# Designing a minibinder against a Rieske domain, one question at a time

Target, the Rieske domain of protochlorophyllide-dependent translocon component 52, chloroplastic, from Arabidopsis thaliana: WYPVMPICDLDKKVPHGKKVMGIDLVVWWDRNEKQWKVMDDTCPHRLAPLSDGRIDQWGRLQCVYHGWCFNGSGDCKLIPQAPPDGPPVHTFKQACVAVYPSTVQHEIIWF

Starting binder, a 71-residue minibinder: NRRRERRRLRLLRLFNRYLRENGIPPLTPAQEERFGRIIDDIFDDFGLDSEQMPYDELAVIFRVIARRIAQ

Here is the predicted structure of the unmutated complex.
Amino acid sequence: WYPVMPICDLDKKVPHGKKVMGIDLVVWWDRNEKQWKVMDDTCPHRLAPLSDGRIDQWGRLQCVYHGWCFNGSGDCKLIPQAPPDGPPVHTFKQACVAVYPSTVQHEIIWF
Amino acid sequence: NRRRERRRLRLLRLFNRYLRENGIPPLTPAQEERFGRIIDDIFDDFGLDSEQMPYDELAVIFRVIARRIAQ
């Protein structure tokens, strides 16, 4: 386990970026699962940092560049520019974001 | 145990550096004992090796301890 961030530095309303062991991480609160999540910070679309994004009204992590939304399992749930008659969003396997095992102990997030 | 005592002494030296860098007053002897107990709890819970941890990782832990001791 590696210490990522102290809880006192985190705001549940926004994503947070940190590099740990050479890995760019996004740390964010998934209010649907009621858990802190540690995921890759790279949006699969255009490689924009997910930590520069926001948490939408549905509690999803939204990329700043084209608004792709991800849940706490790393699944893409929305591509706003997808044509309505195109393939469903869940059919794009390359649209997933890696989720790391994480835990909160001693007021610290570890991955 | 000597391994825990050596770990506490090493980490206390690094924590004192952290305190100076952040403008925090040095610990009293009672606070040093409290620091040692908190370090043992964290490091034993995760099986951490302080000699393999860079200062940036230790500083995450030190920030939490500094807040607890100030309370």

The target site has two characters. One part is greasy and aromatic: W1 in a loop, the strand residues P3, V4, M5 and P6, and I108 and W110 on another strand. The other is polar or charged: D9 on a short helix, K18, Q105, and the loop residues H106 and E107.

The binder meets it with its second and third helices and nearby loops. On helix 2, I42 and F46 lie against target aromatics, while D45 hydrogen-bonds to the target's H106. On helix 3, V60, I61 and V64 cover nonpolar surface, R63 forms a salt bridge with the target's D9, and R68 forms one with its E107. L48 and M53, both in loops, touch the target's W110 and P3.

Everything here is computed, not measured: the structures are models, and the outcomes are predictions of binding taken from a model's own scoring of the interface. Each design is compared with the baseline, the best design so far.

## 1. Positions 57 and 64

Q: What do two replacements on helix 3, E to Q at position 57 and V to A at position 64, do together?

A: The modelled interface improves, and this design becomes the baseline. Q57 still touches the target's P3, as E57 did. A64 keeps I108 but gives up P6, and the neighboring R68 now also rests against the target's E107. One possible reason is that the uncharged Q57 suits a proline better than a charged side chain does, but the two replacements are not separated.

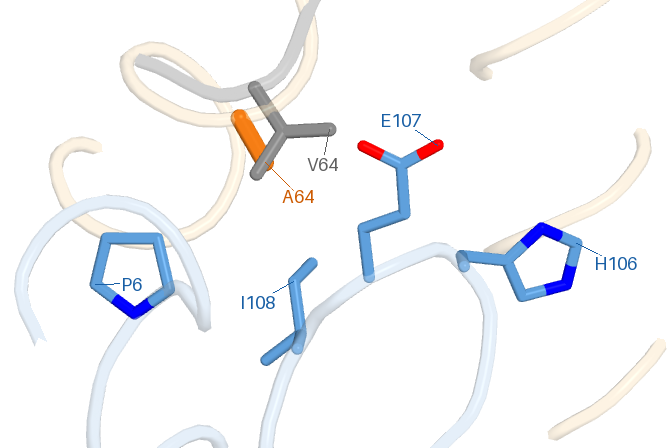
V to A at position 64 near the target's P6, H106, E107 and I108, with the old side chain in gray, the new one in orange and the target in blue. In every panel, a dashed line is a polar contact in that particular model; a bond that most other predictions lack is treated as absent in the text.

## 2. Position 68

Q: What if R becomes F at position 68, near the end of helix 3?

A: This design scores below the baseline, which stays in place. R68 lies against the target's E107; F68 makes no lasting contact with the target. The likely reason is charge: arginine is positive and can attract the acidic E107, while phenylalanine cannot.

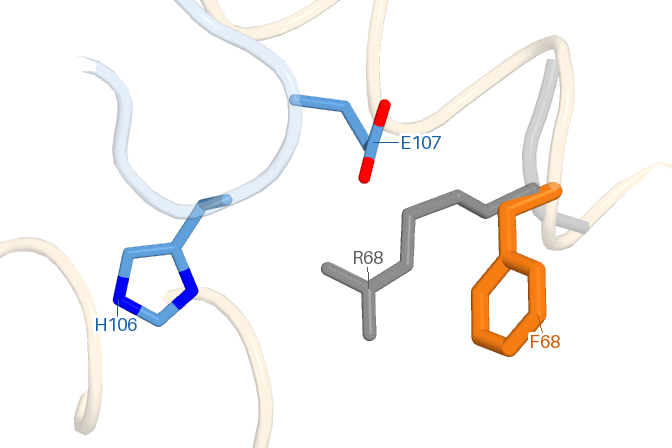
R to F at position 68, beside the target's H106 and E107.

## 3. Positions 41, 46, 61 and 63

Q: What follows from four replacements at once: D to E at position 41, F to L at position 46, I to L at position 61 and R to M at position 63?

A: The result is a far poorer predicted binder, and the baseline is kept. E41 reaches the target's H106 better than D41 did, and L61 keeps all of I61's contacts. L46, however, loses W1 and T103, and M63 loses C8 and D9, including the salt bridge. R67 picks up a salt bridge with D9, evidently without making up the difference. The uncharged M63 is a plausible culprit, but four changes together leave the blame open.

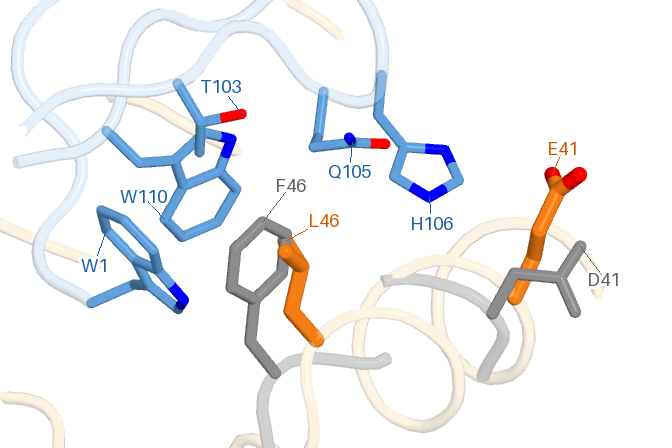
F to L at position 46 and D to E at position 41, near the target's W1, T103, Q105, H106 and W110.

## 4. Position 46

Q: What does F to Y at position 46, a change that adds one hydroxyl group, do on its own?

A: It is computed to be strongly unfavorable, so the baseline stands. Y46 keeps the target's W1, Q105 and W110, loses T103 and gains a hydrogen bond to Q105. On paper that looks like a fair trade. The added polar group may cost more in this largely aromatic pocket than its new bond returns.

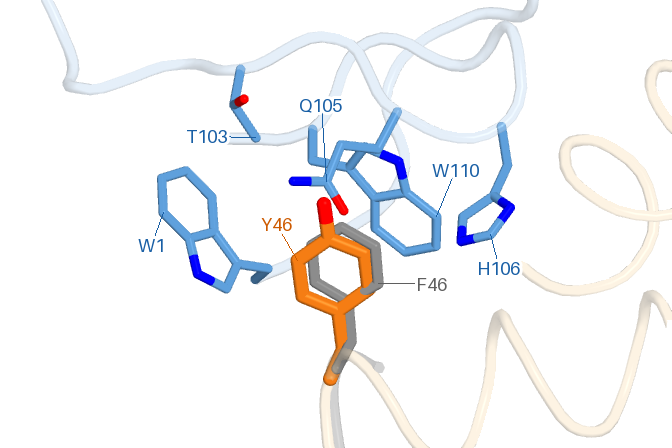
F to Y at position 46, among the target's W1, T103, Q105, H106 and W110.

## 5. Position 46 again

Q: And if F becomes I at position 46, swapping an aromatic ring for a smaller, branched side chain?

A: The prediction hardly moves, and the baseline is unchanged. I46 still touches the target's W1, Q105 and W110 and, like Y46, misses T103. Nearby, D45 now rests against H106, while V60 loses V4. Since I46 is nonpolar, this suggests that the pocket can do without a ring, and that losing T103 is not damaging in itself.

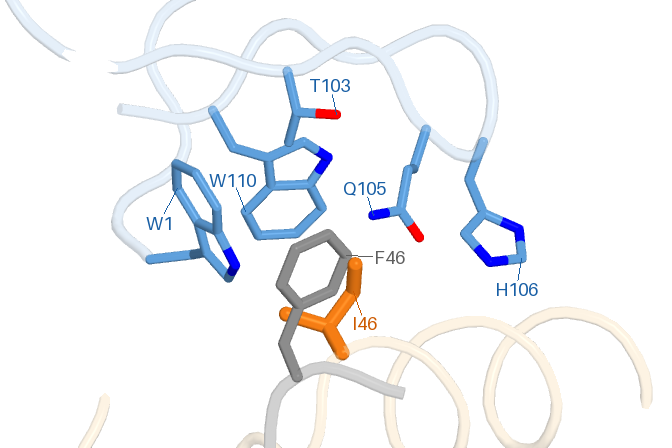
F to I at position 46, facing the target's W1, T103, Q105, H106 and W110.

## 6. Positions 46 and 60

Q: What if that same F to I at position 46 is joined by V to S at position 60, in the middle of helix 3?

A: The modelled interface deteriorates sharply, and the baseline carries on. I46 alone made almost no difference, so the drop points to S60, at least alongside I46. V60 covers the target's P3, V4 and M5. S60 swaps that cover for hydrogen bonds to the backbone of V4 and to K18. A small polar side chain probably fills this nonpolar patch poorly.

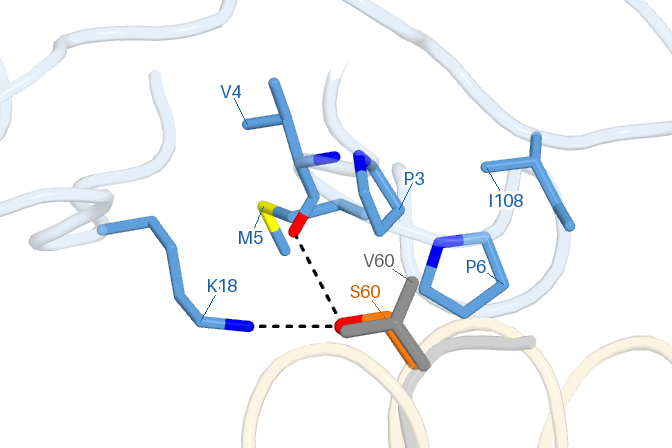
V to S at position 60, near the target's P3, V4, M5, P6, K18 and I108.

## 7. Positions 63 and 64

Q: How do R to V at position 63 and A to L at position 64 fare as a pair?

A: This design scores far below the baseline, which remains. The model no longer places the binder with confidence, so there are no new contacts to interpret. What is at stake is R63's salt bridge with the target's D9, along with its contacts to P6 and C8, and A64's contact with I108. Valine has no charge to offer D9, and leucine is bulkier than alanine; either could matter.

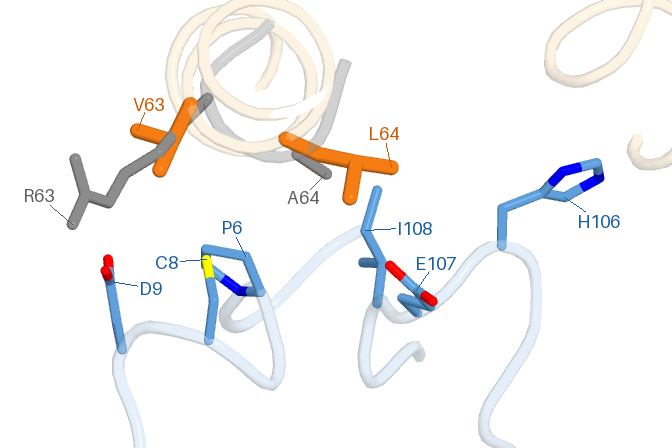
R to V at position 63 and A to L at position 64, by the target's P6, C8, D9, H106, E107 and I108.

## 8. Positions 41, 45, 60 and 67

Q: What do D to P at position 41, D to A at position 45, V to T at position 60 and R to Q at position 67 do in combination?

A: Together they make a poorer predicted binder, and the baseline holds. A45 loses D45's hydrogen bond to the target's H106, T60 loses V4, and R68 no longer rests against E107. P41 stays at the margin, and Q67 keeps C8. The missing hydrogen bond is a reasonable suspect, since alanine has no polar group to replace it, but nothing here isolates it.

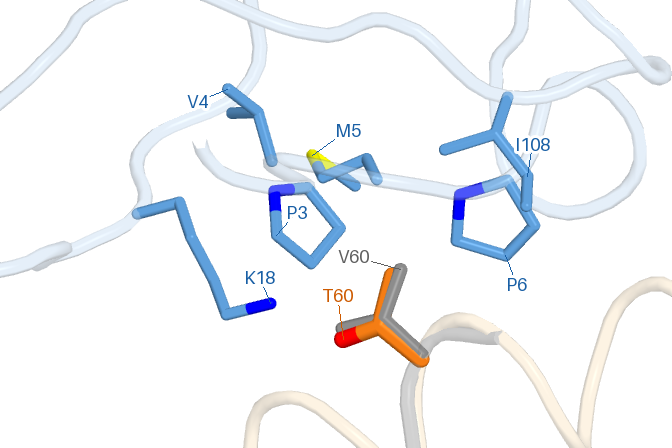
V to T at position 60, near the target's P3, V4, M5, P6, K18 and I108.

## 9. Positions 42, 63, 64 and 68

Q: What if I becomes L at position 42, R becomes N at position 63, A becomes L at position 64 and R becomes K at position 68?

A: The set is computed to be highly unfavorable, leaving the baseline as it was. Again the model finds no placement it trusts. N63 lacks the charge that pairs R63 with the target's D9, and L64 is again larger than A64. K68 does keep its positive charge, so charge at that position is a less obvious cause.

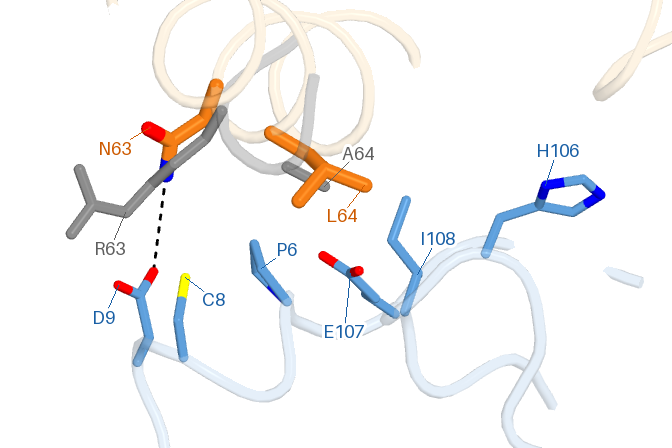
A to L at position 64 and R to N at position 63, by the target's P6, C8, D9, H106, E107 and I108.

## 10. Position 67

Q: What does R to H at position 67, late in helix 3, do alone?

A: The modelled interface improves, and H67 joins the baseline. Both the old and new side chains touch the target's C8, and no other contact changes. The contacts therefore don't explain the gain, though as a lone replacement it can be credited to this position.

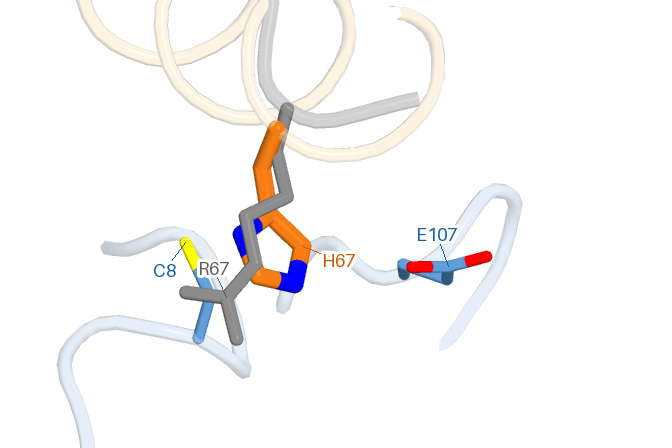
R to H at position 67, beside the target's C8 and E107.

## 11. Position 41

Q: Does it matter if D becomes A at position 41, on helix 2?

A: Very little: the design scores level with the baseline, which is retained. D41 only grazes the target's H106, and so does A41. A side chain at the rim with so little contact probably has little to lose.

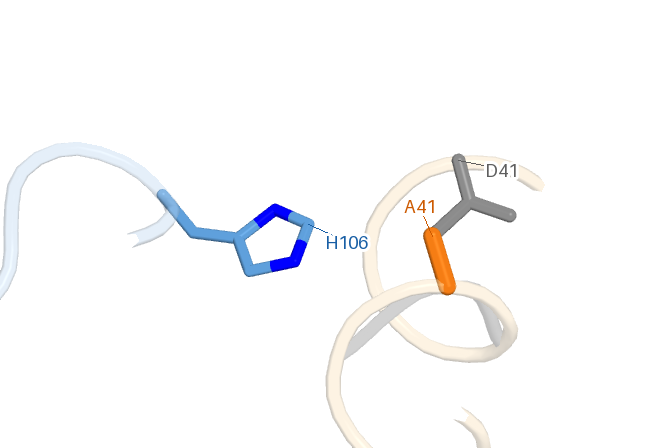
D to A at position 41, near the target's H106.

## 12. Positions 46, 63, 67 and 68

Q: What happens with F to W at position 46, R to W at position 63, H to Q at position 67 and R to L at position 68?

A: The outcome is a much poorer predicted binder, so nothing is carried forward. The model has no confident placement for it. W63 and L68 both remove positive charges that face the target's acidic D9 and E107, which may well contribute, but the four effects cannot be told apart.

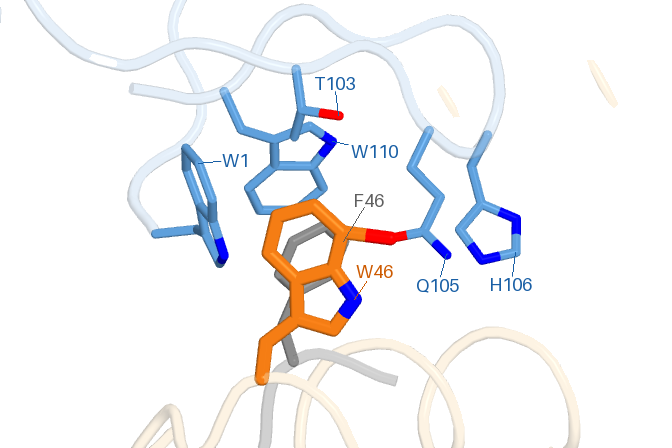
F to W at position 46, among the target's W1, T103, Q105, H106 and W110.

## 13. Positions 41, 45, 46 and 63

Q: And D to H at position 41, D to N at position 45, F to Y at position 46 and R to H at position 63?

A: The modelled interface deteriorates greatly, and the baseline persists. The binder's placement is uncertain once more. Y46 was strongly unfavorable by itself, so it is a likely contributor; the shares of the other three are unknown.

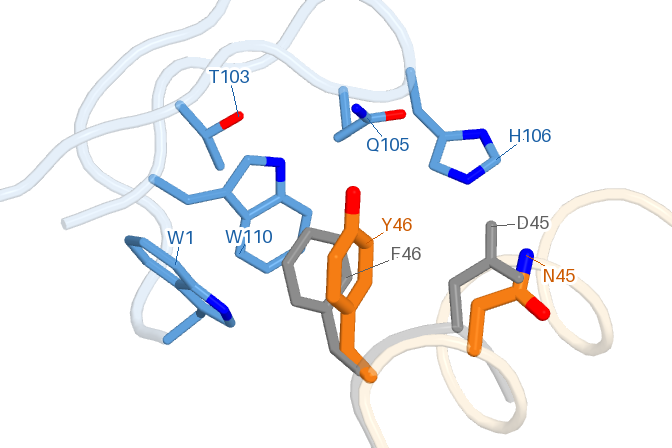
F to Y at position 46 and D to N at position 45, near the target's W1, T103, Q105, H106 and W110.

## 14. Positions 40, 42, 46 and 48

Q: What do D to N at position 40, I to T at position 42, F to M at position 46 and L to R at position 48 do together?

A: This design scores above the baseline and takes its place. N40, like D40, has no steady contact. T42 keeps the target's H106 and W110, and M46 keeps W1, Q105 and W110 without T103. R48 leaves W110 for W1 and Y2, with a hydrogen bond to the backbone of W1, and D45 now also rests against H106. The new polar contact from R48 may help, but the gain belongs to the group.

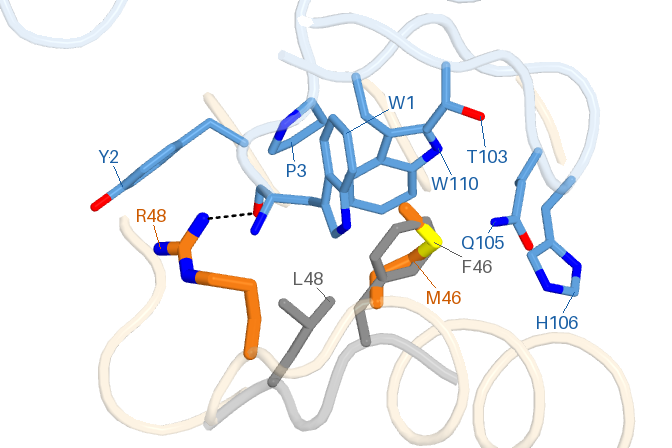
F to M at position 46 and L to R at position 48, around the target's W1, Y2, P3, T103, Q105, H106 and W110.

## 15. Positions 45 and 63

Q: What if D becomes L at position 45 while R becomes K at position 63?

A: The pair is computed to be very unfavorable, and the baseline stays. K63 retains every contact of R63, salt bridge included. L45 instead gives up D45's hydrogen bond to the target's H106 and moves onto W1, Q105 and W110, while M46 loses W1 and Q105 and R48 loses its hydrogen bond. The contacts point toward L45, a greasy side chain in a polar one's place, though K63 is not cleared.

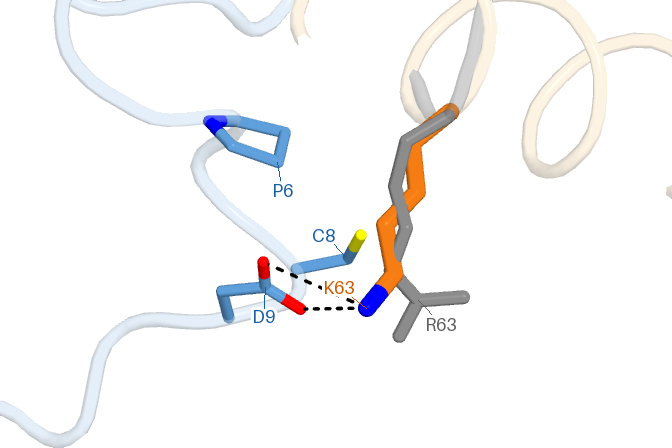
R to K at position 63, by the target's P6, C8 and D9.

## 16. Positions 48, 63, 64 and 68

Q: How about R to E at position 48, R to Q at position 63, A to I at position 64 and R to W at position 68?

A: It is a far poorer predicted binder, and the baseline is untouched. The model offers no reliable placement. Three positive charges disappear, two of them paired with the target's D9 and E107, which is a plausible reason for the fall. The larger I64 may add to it.

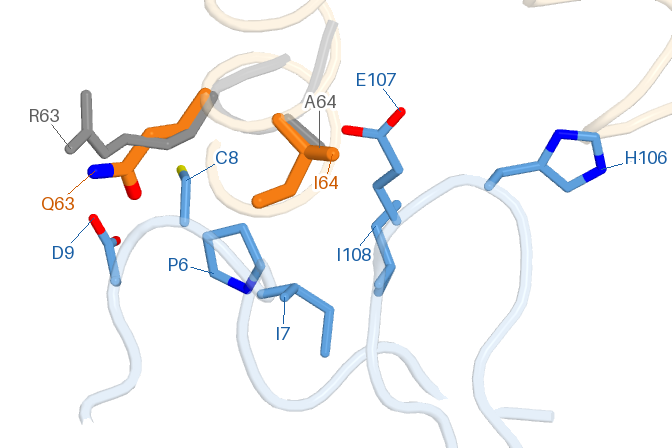
R to Q at position 63 and A to I at position 64, laid onto the earlier design's pose, with the target's P6, I7, C8, D9, H106, E107 and I108.

## 17. Positions 42 and 48

Q: What if T becomes V at position 42 and R becomes L at position 48?

A: The design comes out even with the baseline, which is kept. V42 holds the same contacts with the target's H106 and W110. L48 drops W1, Y2 and the hydrogen bond, and returns to W110. Unless the two changes offset each other, the bond from R48 seems to be worth little more than leucine's nonpolar contact.

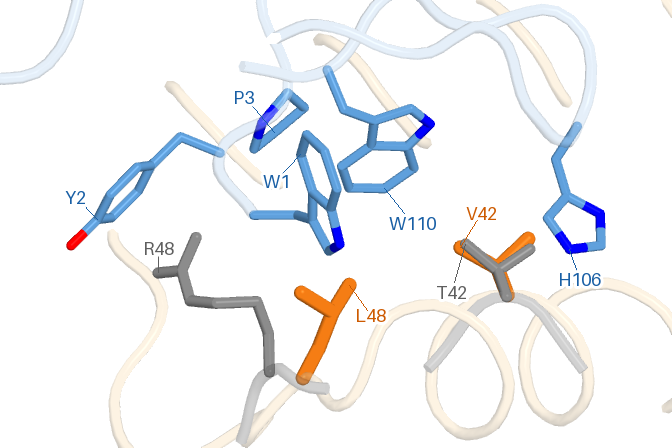
R to L at position 48 and T to V at position 42, near the target's W1, Y2, P3, H106 and W110.

## 18. Positions 60 and 67

Q: Finally, what do V to Y at position 60 and H to K at position 67 do?

A: The modelled interface deteriorates severely, so the baseline stands. No confident placement comes back. Y60 is much larger than V60, which sits against the target's P3 and M5, so crowding is one possible reason; K67 may also play a part.

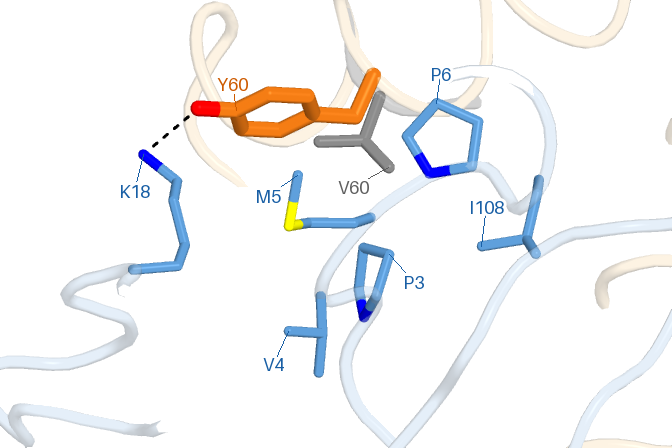
V to Y at position 60, near the target's P3, V4, M5, P6, K18 and I108.

## The best predicted design

The best of the series is the design from section 14, which also carries the replacements from sections 1 and 10. It scores far above the starting binder, and its modelled interface is confident. Whether it binds in reality is unknown.

Final binder: NRRRERRRLRLLRLFNRYLRENGIPPLTPAQEERFGRIINDTFDDMGRDSEQMPYDQLAVIFRAIAHRIAQ

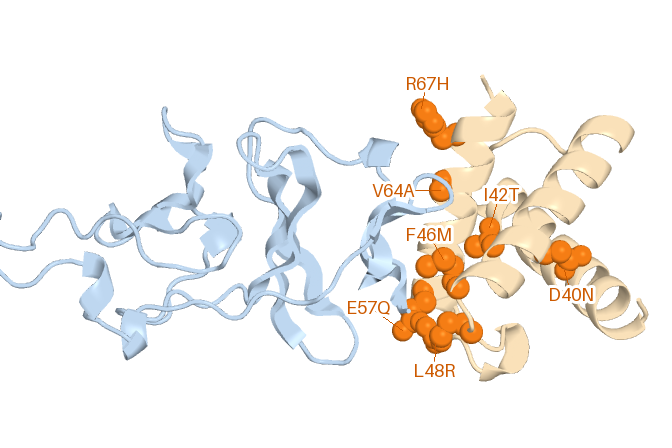
The whole final complex, with the target in pale blue, the binder in pale orange and the side chains that differ from the start as orange spheres.

## What this target wants from a binder

The predictions favor a nonpolar side chain without a hydroxyl at position 46, against the target's W1, Q105 and W110. Phenylalanine, isoleucine and methionine all serve, while tyrosine fails even alone. At position 60 they favor valine, facing P3 and M5; serine looks harmful, and threonine and tyrosine appear only in losing combinations.

Around this greasy core, they favor polar and charged partners. Arginine at position 68 suits the target's E107, and phenylalanine there is worse by itself. Arginine at position 63 pairs with D9, and every design that changes it falls far below its baseline, though always with other replacements present. Aspartate at position 45, bonded to H106, follows the same pattern of losses in company.

Small alanine at position 64 belongs to the best design, and the designs with leucine or isoleucine there all do badly, again never in isolation. Histidine at position 67 is favored over arginine for reasons the contacts don't show. Positions 41, 42 and 48 look more forgiving: alanine at 41 changes little, as does the pair of valine at 42 and leucine at 48.

In short, the predictions favor keeping the center nonpolar, matching the target's acids with positive charge, and avoiding both stray polar groups in the aromatic pocket and extra bulk on helix 3.